# A minibinder against an AlpA family phage regulatory protein

A tryptophan on a helix is the most distinctive residue of this site on the AlpA family phage regulatory protein from Hyphomicrobiales. Around it lie other nonpolar side chains, loop asparagines and several charged residues. Every structure and binding effect described here is predicted by computation, and none is measured.

Target sequence: MTTFLRFKDLKARGIVTNWPTLLDWIKDEGFPPGRYFGPNTRVWSDEEIDCWTASRPLARSESEAA

Starting minibinder, 90 residues: SNILDKLLNSGLSDLQIFERIIRHVTDFMKKERASSKTVNKFNSLSAKYQDLFIKYADAGKSASPVLMSFISDLKRFLKDNGLAAFLSLQ

Backbone model:
Amino acid sequence: MTTFLRFKDLKARGIVTNWPTLLDWIKDEGFPPGRYFGPNTRVWSDEEIDCWTASRPLARSESEAA
Amino acid sequence: SNILDKLLNSGLSDLQIFERIIRHVTDFMKKERASSKTVNKFNSLSAKYQDLFIKYADAGKSASPVLMSFISDLKRFLKDNGLAAFLSLQ
Repeated sequence: MTTFLRFKDLKARGIVTNWPTLLDWIKDEGFPPGRYFGPNTRVWSDEEIDCWTASRPLARSESEAA
Repeated sequence: SNILDKLLNSGLSDLQIFERIIRHVTDFMKKERASSKTVNKFNSLSAKYQDLFIKYADAGKSASPVLMSFISDLKRFLKDNGLAAFLSLQ
């Protein structure tokens, strides 16, 4: 089952806190652009968000140096 | 005409106009090397109005008053932070 998320849901999940950052990610980091369910409702599927999240590089390899 | 007038006459939805304005202001602030404090203020302004857009969409109401209020607050933000030149961009 596919769940559709709005910006407030992305915030609640801790993915992003502000719209300018999300727009930069859409432009530069391959964040899915989502779709409009209506003229004033932009949504993303949980599946495309999870796919993008899994594609993000791991943080610095300090665990290997430590 | 300036960027805001062009967008308001573009035929885009209120939300699409809001998103385009955010894109243009963000790009302008990067070009002008705006301080992190200024960027954080813009982020807060954008978040406030995104929440209002969601509220009006859930209520089935036109978002035009939300967009107009955003533009009013945006103009004040730009002037207060030395970014008024944005308002003259084509």

Binder helix 2 meets the target's W19, P20 and L23, the charged D24 and K27, and the stretch from Y36 to R42. Helix 3 reaches target R6, F7, K8 and N18. Each design edits the reference, meaning the best design so far, and is compared with it. Edits always name binder residues.

## The target's N40 loop and K8

L15->Q, in helix 2, leaves the calculation indifferent, and the starting design stays the reference. Leucine lies against target Y36, N40 and T41, whereas glutamine keeps only the N40 contacts, including a hydrogen bond from the binder backbone. The wider packing seems to count for little here.

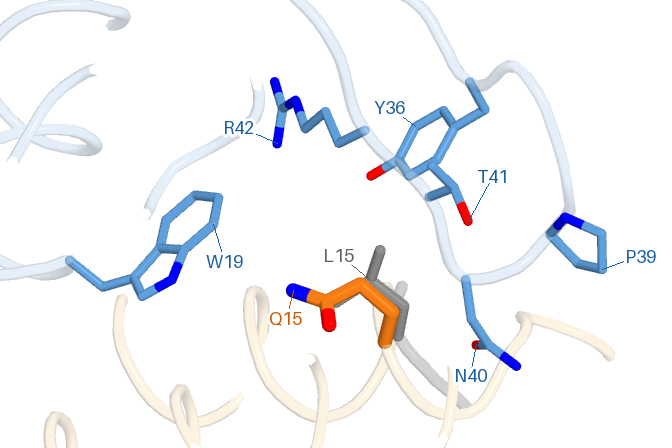
L15->Q near target Y36, N40 and T41, with the old side chain gray, the new one orange and target residues blue. Dashes in these pictures mark polar contacts in a single prediction; the discussion ignores those that don't recur across predictions.

I54->E, in helix 3, is strongly favored by the calculation and enters the reference. Both side chains rest against target K8, but glutamate adds a hydrogen bond to its backbone. An acid probably suits this basic corner of the target better than a hydrocarbon does.

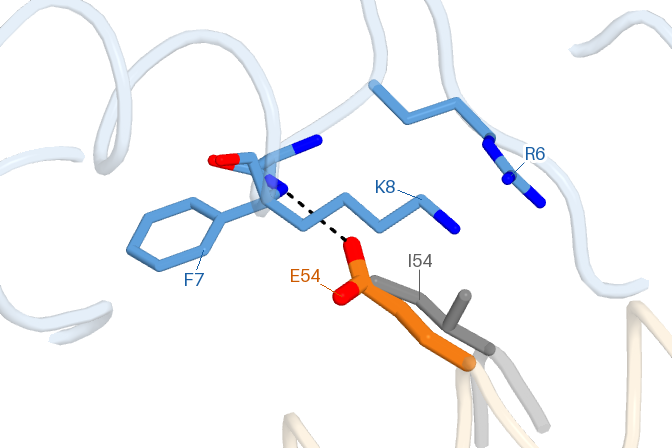
I54->E beside target R6, F7 and K8.

## Around target W19 and Y36

The calculation disfavors the combination of I22->T and T26->N in helix 2 with E54->D. T22 still touches target W19, P20 and L23, though with less nonpolar surface, while N26 gains packing against target P20 and a hydrogen bond to D24. The shorter D54 leaves target K8 for R6, forming a salt bridge. These new bonds apparently fail to repay what is given up, but no single edit can be blamed.

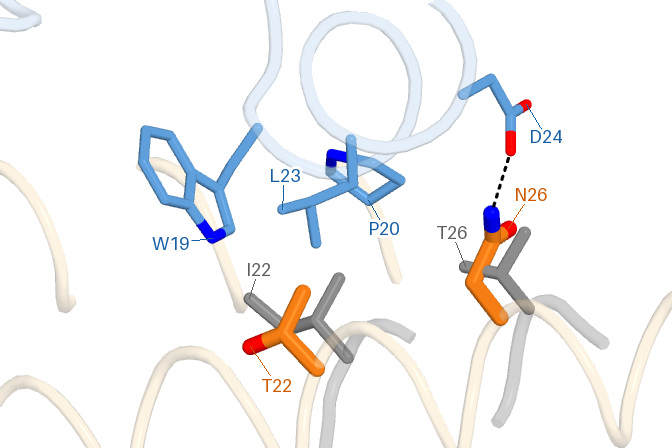
I22->T and T26->N facing target W19, P20, L23 and D24.

A design carrying L15->W, K30->Y and Q50->E is disfavored. The binder's new tryptophan trades target Y36 and T41 for W19, and E50, in helix 3, hydrogen-bonds to the backbone of that same W19. In helix 2, Y30 loses lysine's salt bridge to target D24 and finds no lasting partner, which is one plausible cost.

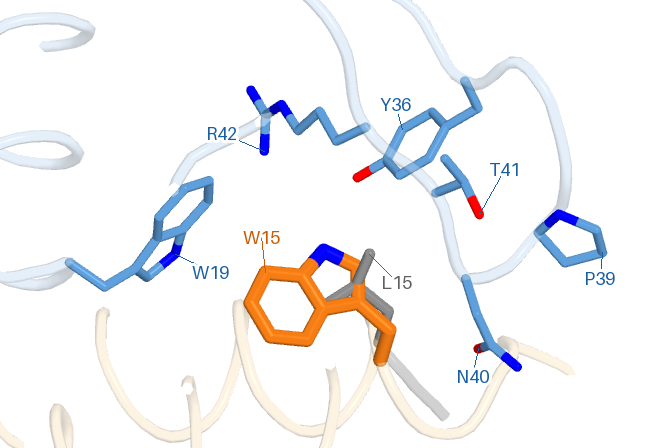
L15->W among target W19, Y36, N40 and T41.

L15->H, E19->S and F42->T are together favored by the calculation, and all are carried forward. H15 hydrogen-bonds to target Y36 and extends its packing to W19 and R42, while binder D14 gains a backbone hydrogen bond to target N40. The small S19 surrenders glutamate's bonds to target Y36 and R42, and T42, in helix 3, loses phenylalanine's contact with target P20. Histidine appears to take over the partners that glutamate vacates.

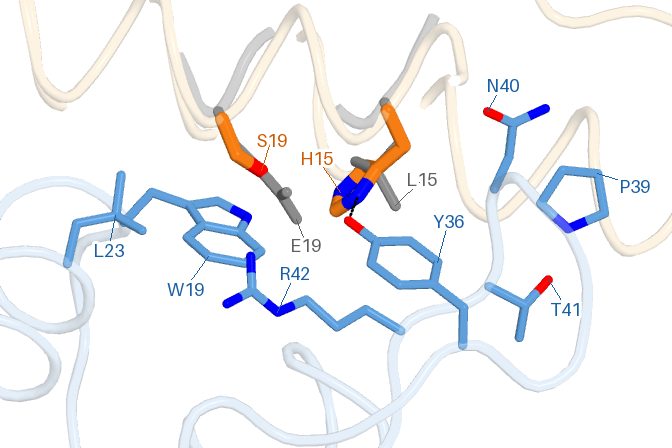
L15->H and E19->S near target W19, Y36, N40 and R42.

On its own, H15->L is strongly disfavored. Leucine regains target T41 but loses W19 and R42 and cannot hydrogen-bond to Y36. Binder D14 also loses its bond to target N40. With serine at binder position 19, histidine seems to be what secures this side of the reference.

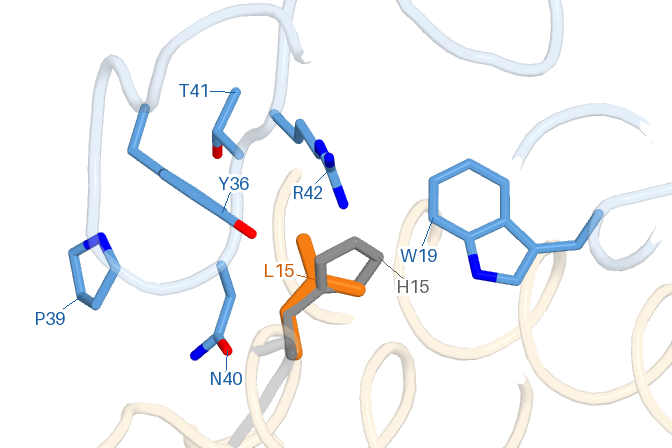
H15->L beside target W19, Y36, T41 and R42.

The calculation strongly disfavors S13->N, in the loop before helix 2. Asparagine keeps serine's packing and hydrogen bond at target P39 and also touches Y36. Elsewhere, binder D14 parts from target N40, and binder N43 from target N18, suggesting that the longer side chain shifts how the binder sits.

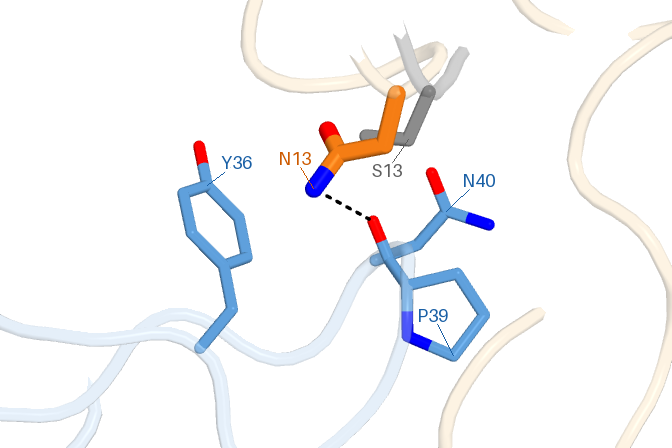
S13->N next to target Y36, P39 and N40.

## Target F7, W19 and their surroundings

Q50->M is favored by the calculation, and this design becomes the reference. Like glutamine, methionine touches target F7 and W19, but its flexible, nonpolar chain is probably a better match for their aromatic rings. Helix 2 gains contacts as well: binder F18 now meets target W19, and binder S19 meets target W19 and L23.

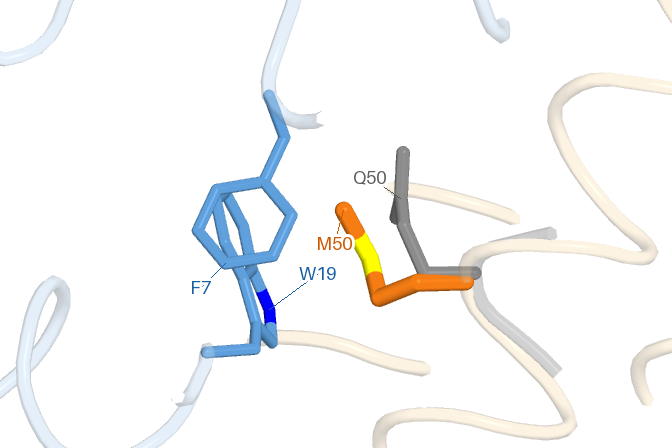
Q50->M against target F7 and W19.

Made together, S19->N, T26->K and N43->S are strongly disfavored. In the reference, S19 hydrogen-bonds to target W19, T26 only grazes target P20 and D24, and N43 in helix 3 rests on target N18. The variant cannot be placed reliably, so there are no new contacts to explain the result.

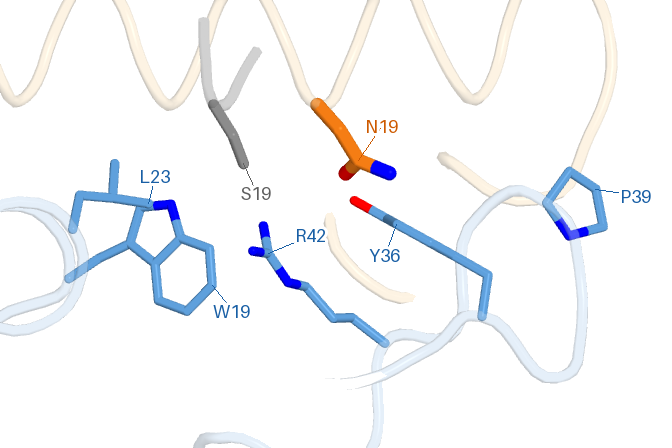
S19->N near target W19, L23 and Y36, with the variant laid onto the reference pose.

The design with H15->I, K30->R and A63->Q is strongly disfavored by the calculation. Its position on the target is uncertain. Isoleucine cannot supply histidine's hydrogen bond to target Y36, which may matter. However, arginine also replaces the lysine paired with target D24, and glutamine adds bulk in helix 4, where alanine just brushes target N40.

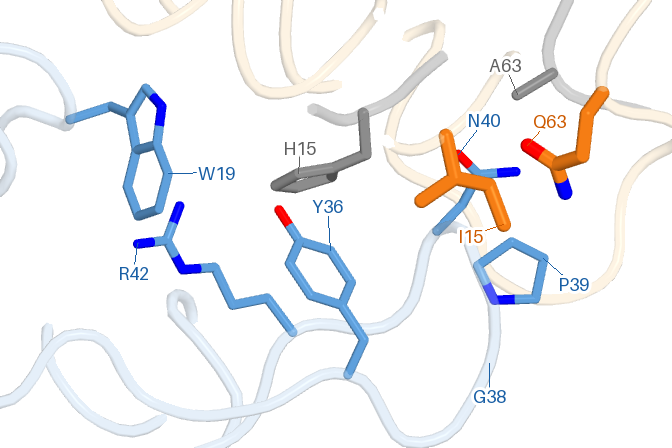
H15->I and A63->Q, overlaid on the reference pose near target W19, Y36 and N40.

S19->E, which restores the starting residue, is strongly disfavored. Glutamate recovers its salt bridge to target R42 and hydrogen bond to Y36, but serine's hydrogen bond to target W19 goes, and binder H15 loses both W19 and Y36. The two binder side chains appear to compete for one spot, so even an added salt bridge can accompany a net loss.

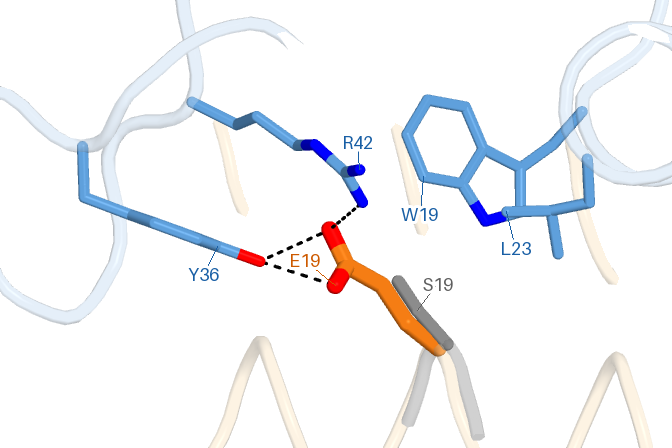
S19->E among target W19, L23, Y36 and R42.

## The edge at target R6

The calculation disfavors D58->Y, in helix 3. Aspartate forms a salt bridge with target R6, whereas the neutral, bulky tyrosine makes no persistent contact. The missing charge pair is the likely cost.

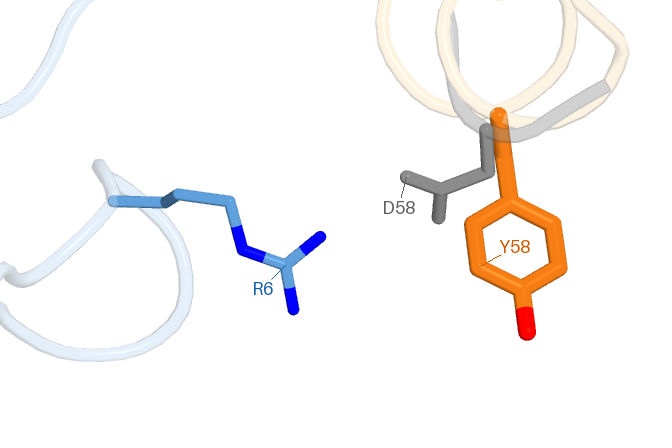
D58->Y beside target R6.

At the same position, D58->R is strongly disfavored. The salt bridge disappears, arginine finds no stable partner, and the binder adopts a different pose. Repulsion from target R6 and nearby K8 could explain why reversing the charge costs more than removing it.

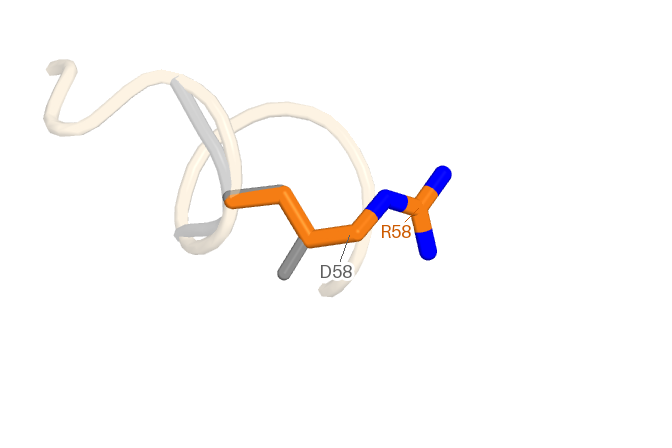
D58->R, with the old binder laid onto the new pose and no target residue near enough to draw.

## Both helices along target T17 to K27

F18->Y paired with S46->W is strongly disfavored by the calculation. In the reference, F18 in helix 2 lies against target W19, and S46 in helix 3 against target P20. Both edits add bulk, so crowding is possible, but no dependable pose emerges to show it.

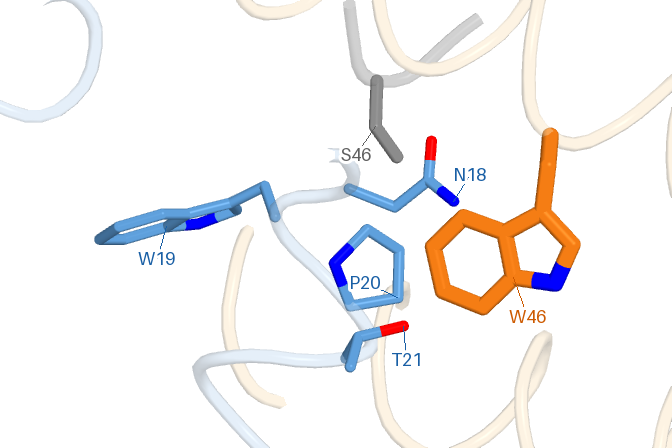
S46->W near target N18, W19, P20 and T21, superimposed on the reference pose.

The calculation strongly disfavors M50->V with D58->N and gives the variant no trustworthy placement. Short, branched valine may fail to reach target F7 and W19 as methionine does, and asparagine lacks the charge that pairs with target R6. Their shares of the loss cannot be separated.

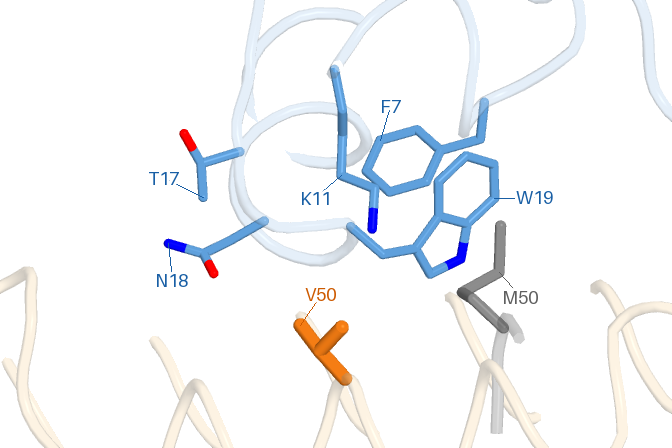
M50->V, laid onto the reference pose near target F7, K11 and W19.

D14->K, F18->H and D27->Q, all in helix 2, are strongly disfavored as a set. K14 preserves the backbone hydrogen bond to target N40. The more polar H18 nearly loses target W19, and Q27 gives up aspartate's salt bridge to target K27. Either loss could contribute, and new contacts from binder R23 and E54 do not appear to compensate.

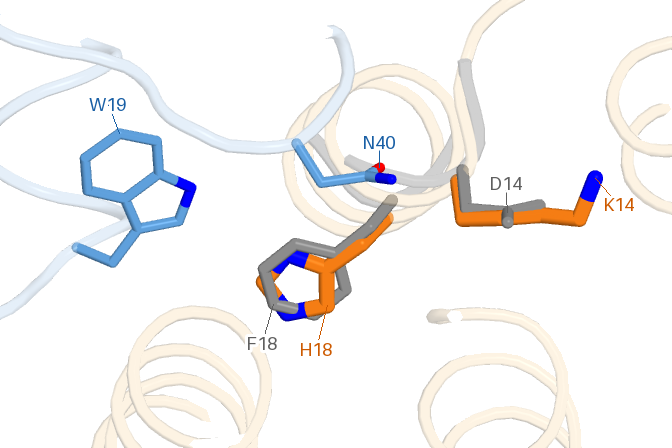
D14->K and F18->H with target W19 and N40.

H15->L combined with A47->N is favored by the calculation, and both edits enter the reference. Of histidine's partners, leucine keeps only target N40. In helix 3, where alanine has no lasting contact, N47 hydrogen-bonds to target N18 and to the backbone of T17 and W19. Binder E54 adds a bond to the target F7 backbone, and binder D58 a salt bridge to target K8. Since H15->L alone is strongly disfavored in an earlier reference, N47 is the likelier source of the gain. It is not tested alone, though, and that earlier reference also lacks M50.

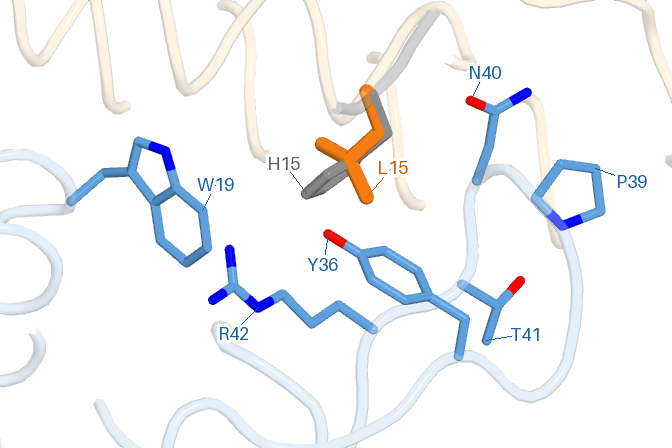
H15->L near target W19, Y36, N40 and R42.

## The whole interface

This last reference is the best design overall, strongly favored over the start and with a confidently predicted interface. Its net edits are E19->S, F42->T, A47->N, Q50->M and I54->E.

Final sequence: SNILDKLLNSGLSDLQIFSRIIRHVTDFMKKERASSKTVNKTNSLSNKYMDLFEKYADAGKSASPVLMSFISDLKRFLKDNGLAAFLSLQ

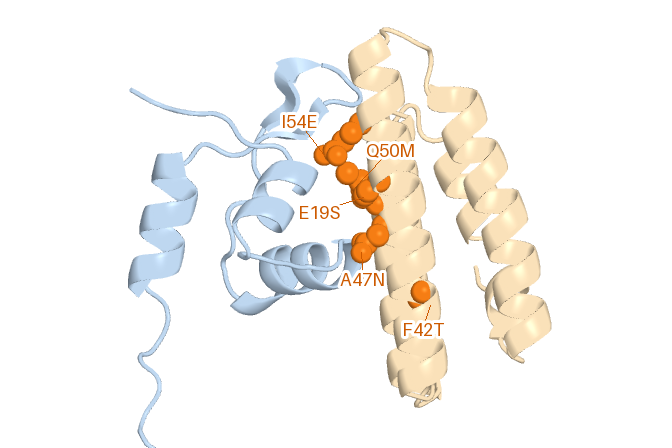
The final complex, with the target pale blue, the binder pale orange and side chains that differ from the start as orange spheres.

Against this target, the predictions favor nonpolar cover for F7, W19, P20 and L23, supplied by binder F18, I22 and M50. They favor acids at binder positions 54 and 58, facing target R6 and K8, with glutamate at 54 reaching the target backbone. Single edits support the choices at 50, 54 and 58, as well as small serines at binder positions 13 and 19.

Support is less direct for binder N47, whose amide bonds to target T17 through W19, and for the salt bridges from binder D27 to target K27 and binder K30 to target D24. Binder position 15 depends on context: histidine is preferred to leucine in one reference, yet leucine serves alongside N47 and M50.

The predictions disfavor tyrosine and especially arginine at binder position 58, asparagine at 13, and glutamate at 19 beside H15. Added bulk at 18 and 46 also looks risky, although those edits are only assessed together.